# A nanobody against the histidine cluster of a DinB-like protein

A helical histidine, with other histidines on one side and aromatic and aliphatic side chains on the other, marked the centre of the site. The target was a bacterial DinB-like domain-containing protein, and the binder was a 123-residue nanobody. All structures and binding effects described here were computed, not measured.

Target sequence: MTITLKDILKDHVRTMHGIIRKVIDDITEEESMRTIGSSPNHIKWQTGHLVFAAMLAGGALGAEMHPPEGWDKLFGRGAEPPDKQKHFPPMAQLRAQLYDFQAQIVSQIESVAEDRLTTRRQISGTWEDTPLNAVLFLCGHDFYHCGQIAMIRHDLGRERSFG

Starting nanobody: QVQLQESGGGLVQAGDSLRLSCAASGRGFSSYAVGWFRQAPGKEREFVAASGGGTLYADSVKGRFTISRNNAKNTVYLQMNSLKPEDTAVYYCVASRDSPRFLARLGAELGYWGQGTQVTVSS

The two are predicted to dock like this:
């Protein structure tokens, strides 16, 4: 019985997707916009940022994934000024988009040619790497943001205790 | 949020030094990783250096370039020594709410970019 690179990658990715869901799935619209500390990224921004990271992971695997029009100005390159009350999508919409991209990533891992996974190619800008290593690096990026979200969640629970 | 303005570019000879500045306006500067990318004609945008919770340099510039940061002045500097013709590019200041390691790989797609300043190194 031989475990493949695809099996290992898929298991790692699904584990990370499960952690992300655990920290964002129950966040209300109001909680999603709170900022805590001197300058923390609020959960809504972090969720949208992860949609774009998922797009990069999908691209590395050969899947073209397209966030909704206008989201690049909120979460991608050239992010908009801070009139966040008028421009951010609902948290439910952000979660739905992220979960959809996550499902597409798992599906693409199942179909991608194994020699594509291990052959160096351009990932983003001048970053050259194997798609395997690029997706694993982006899992680390996901985990980084999950840690920040978890701290915000903890602080939100304390705020409700005082309410 | 953050508006970025680069300055200090120019025309110099190989072996010379230049110091680039990136002035940021807006609140929360200390919470951003800020760094430099460059783009030569016909080439992809290339990571140069970043400062945040630590510093990170591209291999092509290690030992020659130094990034520094003054949070009180909301300014990041790139000291470029021993310049080579291959350093000719538009240099962009880039900010991100990610760490410097993530800015290095993801900043081309996910960072907030200034307008750029031209550096030309003649042989």
């Amino acid at each position: 019985m031989t475990i493949t690179l695809k099996d290992i990658l898929k298991d790692h990715v699904r584990t990370m997707h499960g952690i992300i869901r655990k920290v964002i799935d129950d966040i209300t619209e109001e909680e999603s916009m709170r900022t805590i500390g001197s300058s923390p990224n609020h959960i809504k921004w972090q969720t949208g940022h992860l949609v774009f990271a998922a797009m990069l992971a999908g691209g590395a695997l050969g899947a073209e994934m397209h966030p909704p029009e206008g989201w690049d100005k909120l979460f991608g390159r050239g992010a908009e000024p801070p009139d966040k009350q008028k421009h951010f999508p609902p948290m439910a919409q952000l979660r739905a988009q992220l979960y959809d991209f996550q499902a597409q990533i798992v599906s693409q891992i199942e179909s991608v040619a194994e020699d594509r996974l291990t052959t160096r190619r351009q990932i983003s800008g001048t970053w050259e790497d194997t798609p395997l290593n690029a997706v694993l690096f982006l899992c680390g990026h996901d985990f980084y943001h999950c840690g920040q979200i978890a701290m915000i969640r903890h602080d939100l629970g304390r705020e409700r205790s005082f309410g | 949020q953050v508006q970025l303005q680069e300055s200090g570019g120019g025309l110099v000879q190989a072996g010379d030094s230049l110091r680039l500045s990136c002035a940021a306006s807006g609140r929360g500067f200390s919470s951003y990783a800020v760094g430099w990318f460059r783009q030569a004609p016909g080439k992809e945008r290339e990571f140069v250096a970043a400062s945040g919770g630590g510093t990170l340099y591209a291999d092509s510039v290690k030992g020659r370039f130094t990034i520094s940061r003054n949070n009180a002045k909301n300014t990041v500097y790139l000291q470029m020594n021993s310049l080579k013709p291959e350093d000719t590019a538009v240099y962009y200041c880039v900010a991100s709410r990610d760490s410097p390691r993530f800015l290095a790989r993801l900043g081309a797609e996910l960072g907030y970019w200034g307008q750029g300043t031209q550096v030309t190194v003649s042989s």

Numbering runs sequentially along each chain, without an antibody scheme. The central histidine was target H141. In the starting model, binder D98 hydrogen-bonded to it and to target H49 and H145, while binder F102 and L106 packed alongside. Each candidate was built on the baseline, the best design so far, and compared with it.

## CDR3 and the loop around target T126

The first candidate was S99→D/A108→E. Binder S99 had rested against target Y144, and A108 had only grazed target R77, S124 and G125. The pair was predicted to bind more weakly and was dropped. D99 still met Y144, and E108 hydrogen-bonded to the backbone of target T126, but binder F102 lost target G140 and binder L110 lost target F52. A second carboxylate beside D98 may have unsettled the loop.

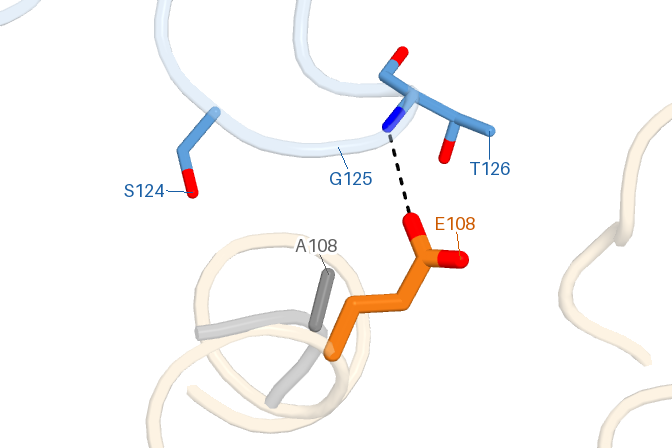
A108→E beside target S124, G125 and T126, with the old side chain in gray, the new one in orange and target residues in blue. These views use one predicted model apiece and draw its polar contacts as dashes; the text goes by what most predictions agree on, which may be fewer bonds.

A108→E/L110→F paired the same glutamate with a mutation of the leucine that lay against target H49 and F52. Predicted affinity increased, and this became the baseline. E108 hydrogen-bonded to both the side chain and backbone of target T126, while F110 extended its packing to target L56. Binder E109 also gained a salt bridge to target R77. A polar grip on the loop and a fuller hydrophobic patch could both have helped.

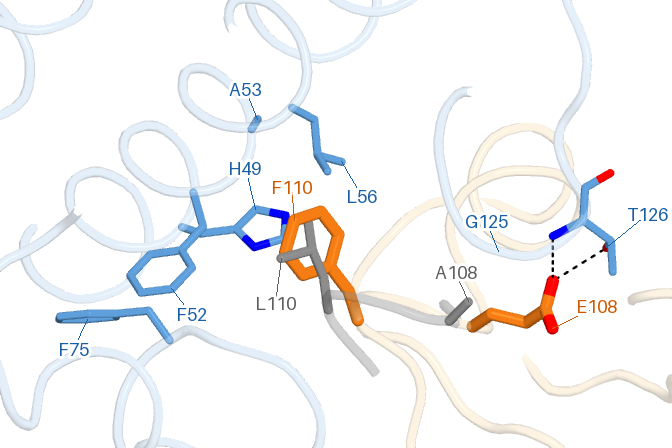
L110→F and A108→E with target H49, F52, L56, G125 and T126.

## The hydrophobic patch and the histidines

In Y32→R/L106→F, binder Y32 had barely reached target P40 and P81, whereas L106 had nestled among target W127, F137, L138 and H141. The calculation disfavored this candidate. R32 formed a salt bridge with target E80, and F106 added L56 to the leucine's partners, but binder contacts with target P81 and P82 were lost. The extra bulk may have displaced neighbouring residues.

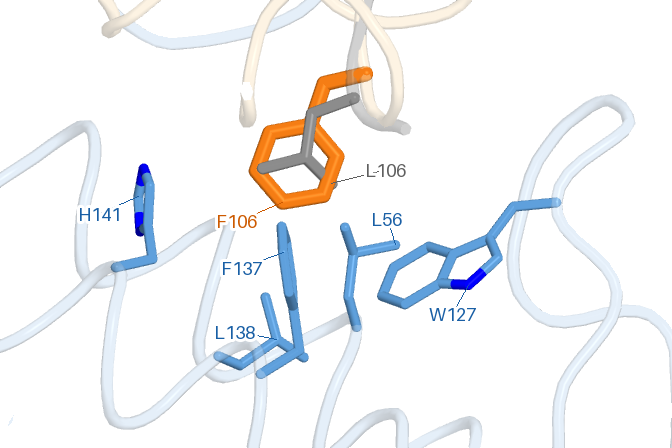
L106→F among target L56, W127, F137, L138 and H141.

D98→L/E109→R replaced the aspartate bonded to the histidines and the glutamate that touched target L56, R77 and S124. The result was expected to be a far weaker binder. The pose shifted, and L98 lay against target Y144 with the histidine bonds gone. R109 paired with target D72 but sat near the like-charged R77. Leucine cannot accept side-chain hydrogen bonds, a likely cost, although charge repulsion may have contributed.

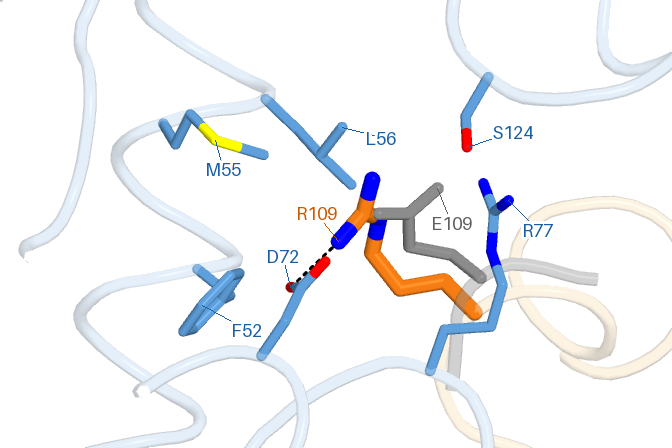
E109→R with target F52, L56, D72, R77 and S124.

Y32→I/L106→W again changed the peripheral tyrosine and the leucine beside target F137 and H141. The predicted effect was strongly negative, and no reliable binding arrangement emerged. Tryptophan may have been too large for the leucine's space, but there were no dependable contacts to confirm that.

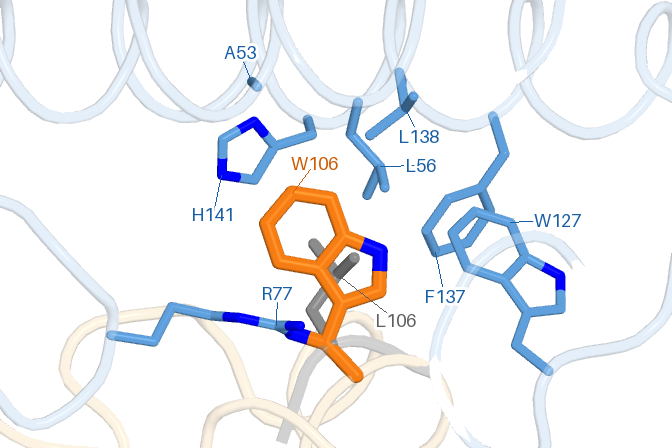
L106→W with target L56, W127, F137, L138 and H141.

Next came S31→D/F110→W. Binder S31 had touched target S39, and F110 had covered target H49, F52 and L56. Predicted affinity fell sharply. D31 made little contact, while W110 spread onto target A53 and G76 and hydrogen-bonded to the backbone of F75. Meanwhile, binder D98 lost its bond to H49, and binder R97 lost target W45 and P82. The larger ring plausibly gained its contacts at the expense of the central ones.

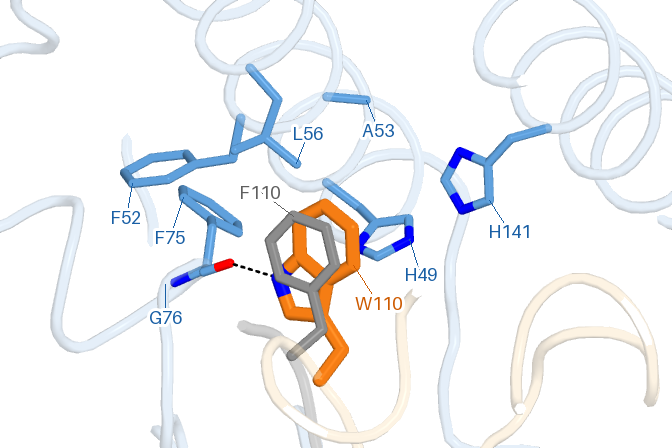
F110→W with target H49, F52, A53, L56, F75 and G76.

## The rim and the face of target W127

S31→T/E109→A altered the serine against target S39 and the glutamate salt-bridged to target R77. This candidate was predicted to bind more tightly and became the baseline. T31 packed against target S38, A109 scarcely touched the target, and binder Y112 moved from target P81 to G78. The salt bridge was evidently dispensable, perhaps because pairing charges barely repaid the cost of removing their water. Neither mutation could be credited alone.

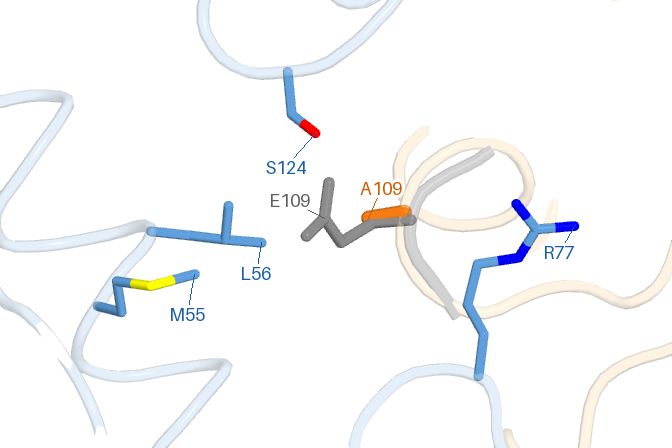
E109→A near target M55, L56, R77 and S124.

Y32→G/R105→F removed a tyrosine that brushed target P81 and an arginine lying across target W127 and F137. The calculation strongly disfavored the pair, and no trustworthy pose was found. Arginine can lay its flat, charged end on aromatic rings, an interaction phenylalanine may not have replaced. Glycine could also have loosened CDR1.

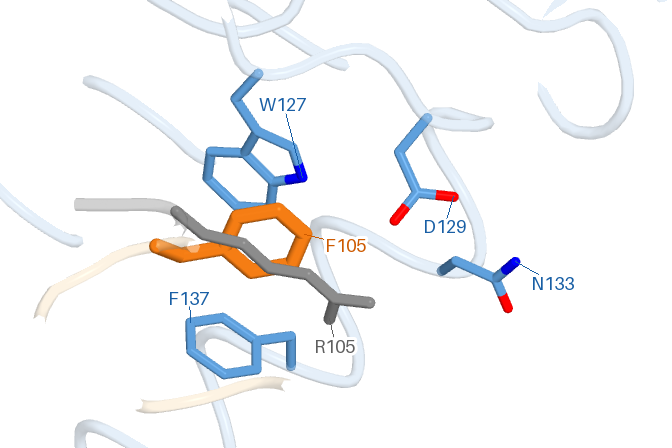
R105→F with target W127, D129, N133 and F137.

R101→V shortened a binder arginine that only skimmed target F137. Predicted affinity was essentially unchanged, and the baseline stayed. V101 made no lasting contact, suggesting that this position contributed little.

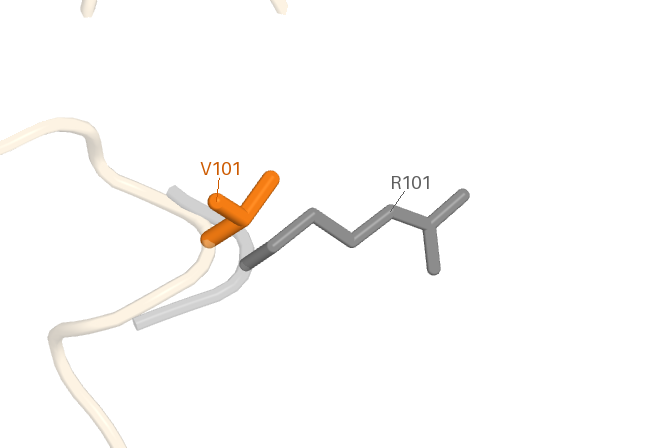
R101→V, with no target residue close enough to be drawn.

R97→W/R105→V replaced two binder arginines. R97 had packed against target N41, W45 and P82 and hydrogen-bonded to the backbone of E80, while R105 had covered W127 and F137. The candidate was predicted to bind far more weakly. W97 retained only W45, although V105 still touched both aromatics. Losing the reach and polar ends of the arginines probably hurt, in unknown shares.

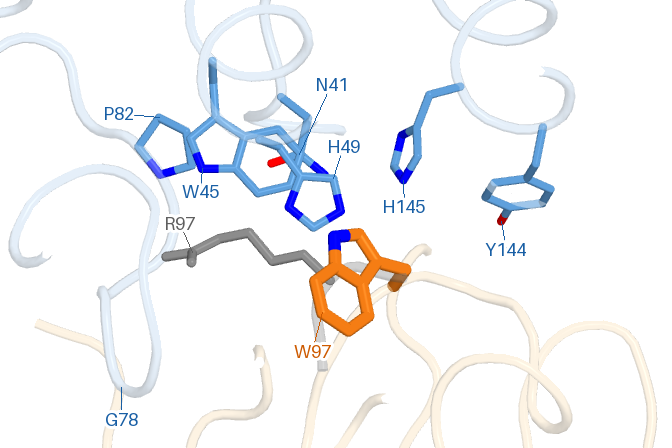
R97→W with target N41, W45, H49, P82, Y144 and H145.

## Target Y144 and the flanking contacts

S99→G removed the side chain resting on target Y144. The predicted effect was positive, and the glycine entered the baseline. G99 hydrogen-bonded to Y144 through its backbone. Glycine probably let the main chain approach or turn more easily, which would also fit the earlier setback with the larger aspartate.

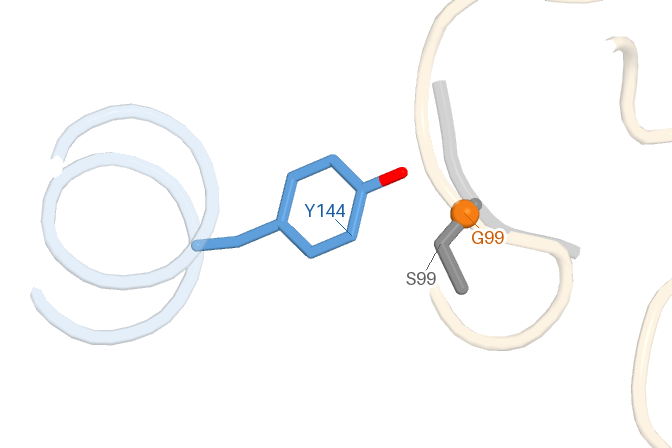
S99→G beside target Y144.

L106→I/Y112→S changed the leucine in the hydrophobic patch and a tyrosine that packed on target G78 and hydrogen-bonded to the backbone of A79. This was expected to be a much weaker binder. I106 kept target W127 and H141 but lost F137 and L138, and S112 hardly reached G78. Isoleucine branches closer to the backbone and probably filled the patch less well, while serine appeared too short.

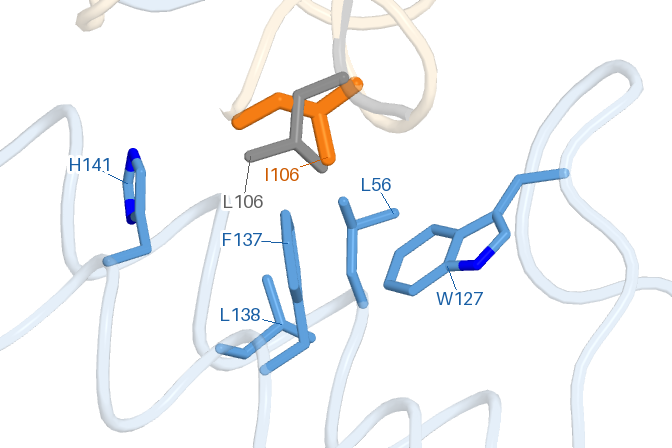
L106→I with target L56, W127, F137, L138 and H141.

R27→H replaced a CDR1 arginine salt-bridged to target D83. The calculation showed no clear preference, so R27 remained. H27 barely met D83, while binder R105 gained a salt bridge to target D129. The peripheral ion pair seemed either unimportant or easily compensated.

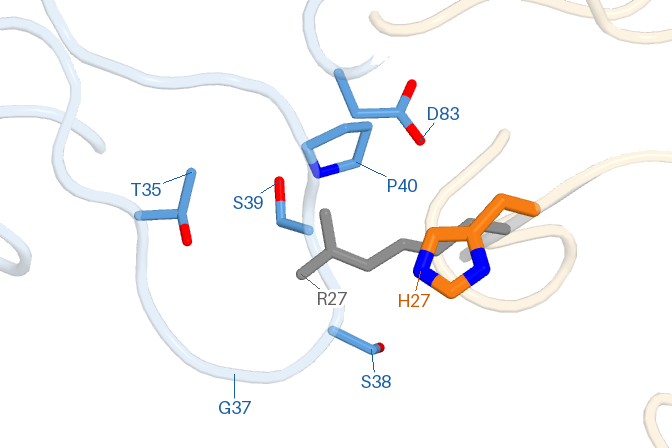
R27→H near target S38, S39, P40 and D83.

Y112→R revisited the tyrosine against target G78 and A79. Predicted binding was about the same, and the tyrosine was kept. R112 packed on G78 and hydrogen-bonded to its backbone. Reach and a hydrogen-bond donor apparently mattered more here than an aromatic ring.

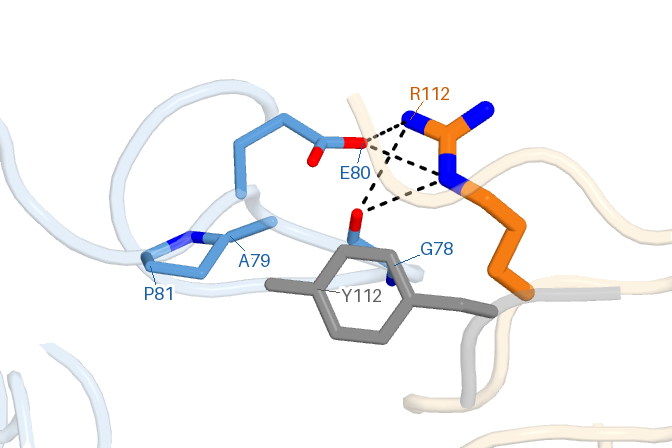
Y112→R along target G78, A79, E80 and P81.

R105→Y/L106→F mutated the adjacent binder residues that shared target W127 and F137. Predicted affinity decreased greatly, and the model settled on no dependable pose. Neighbouring rings may have crowded this surface, though contacts could not establish the cause.

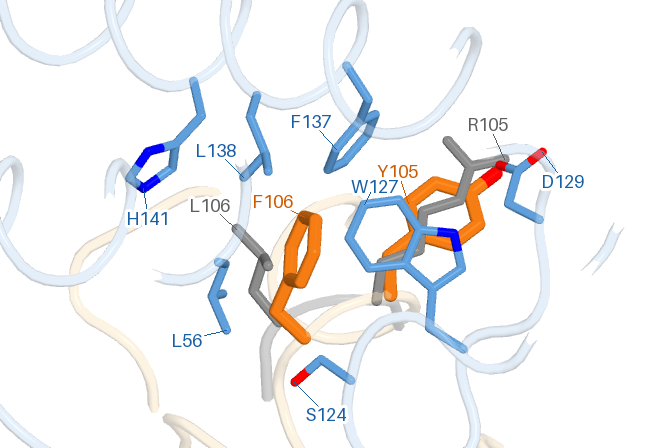
R105→Y/L106→F laid onto the earlier design's pose, with target L56, W127, D129, F137, L138 and H141.

## The assembled interface

The best design carried S31→T/S99→G/A108→E/E109→A/L110→F. It had a confidently modelled interface and was predicted to bind far more tightly than the starting nanobody.

Final nanobody: QVQLQESGGGLVQAGDSLRLSCAASGRGFSTYAVGWFRQAPGKEREFVAASGGGTLYADSVKGRFTISRNNAKNTVYLQMNSLKPEDTAVYYCVASRDGPRFLARLGEAFGYWGQGTQVTVSS

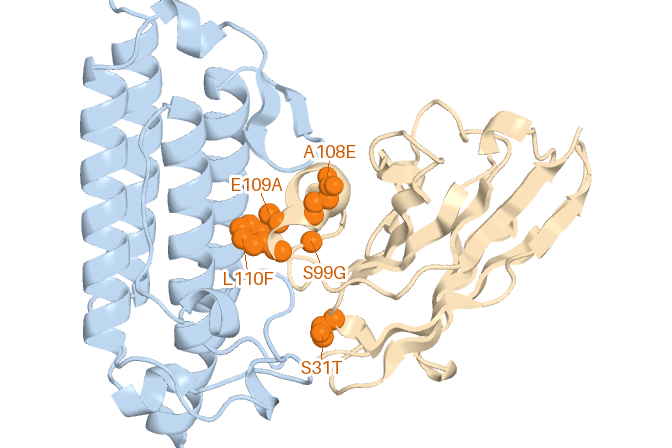
The final complex, with the target in pale blue, the binder in pale orange and side chains that differ from the start as orange spheres.

The predictions favored an interface carried by CDR3, with a polar centre and closely fitted hydrophobic neighbours. At the centre, binder D98 accepted hydrogen bonds from the target histidines, R97 reached target N41 and W45, and glycine at 99 offered its backbone to target Y144. Around them, binder F102, which was never varied, and L106 covered target F137 and H141. R105 lay across target W127, F110 met target F52 and L56, and E108 held target T126.

At the edges, binder position 112 accepted either long hydrogen-bond donor tried, positions 27 and 101 tolerated substitution, and threonine at 31 with alanine at 109 was favored as a pair. The calculations argued against hydrophobic replacements for D98, R97 or R105, against aromatic or β-branched residues at 106, and against tryptophan at 110. Those warnings all came from paired mutations, so individual blame remained uncertain. Added contacts and salt bridges did not by themselves raise predicted affinity, and the favored designs kept the central fit intact.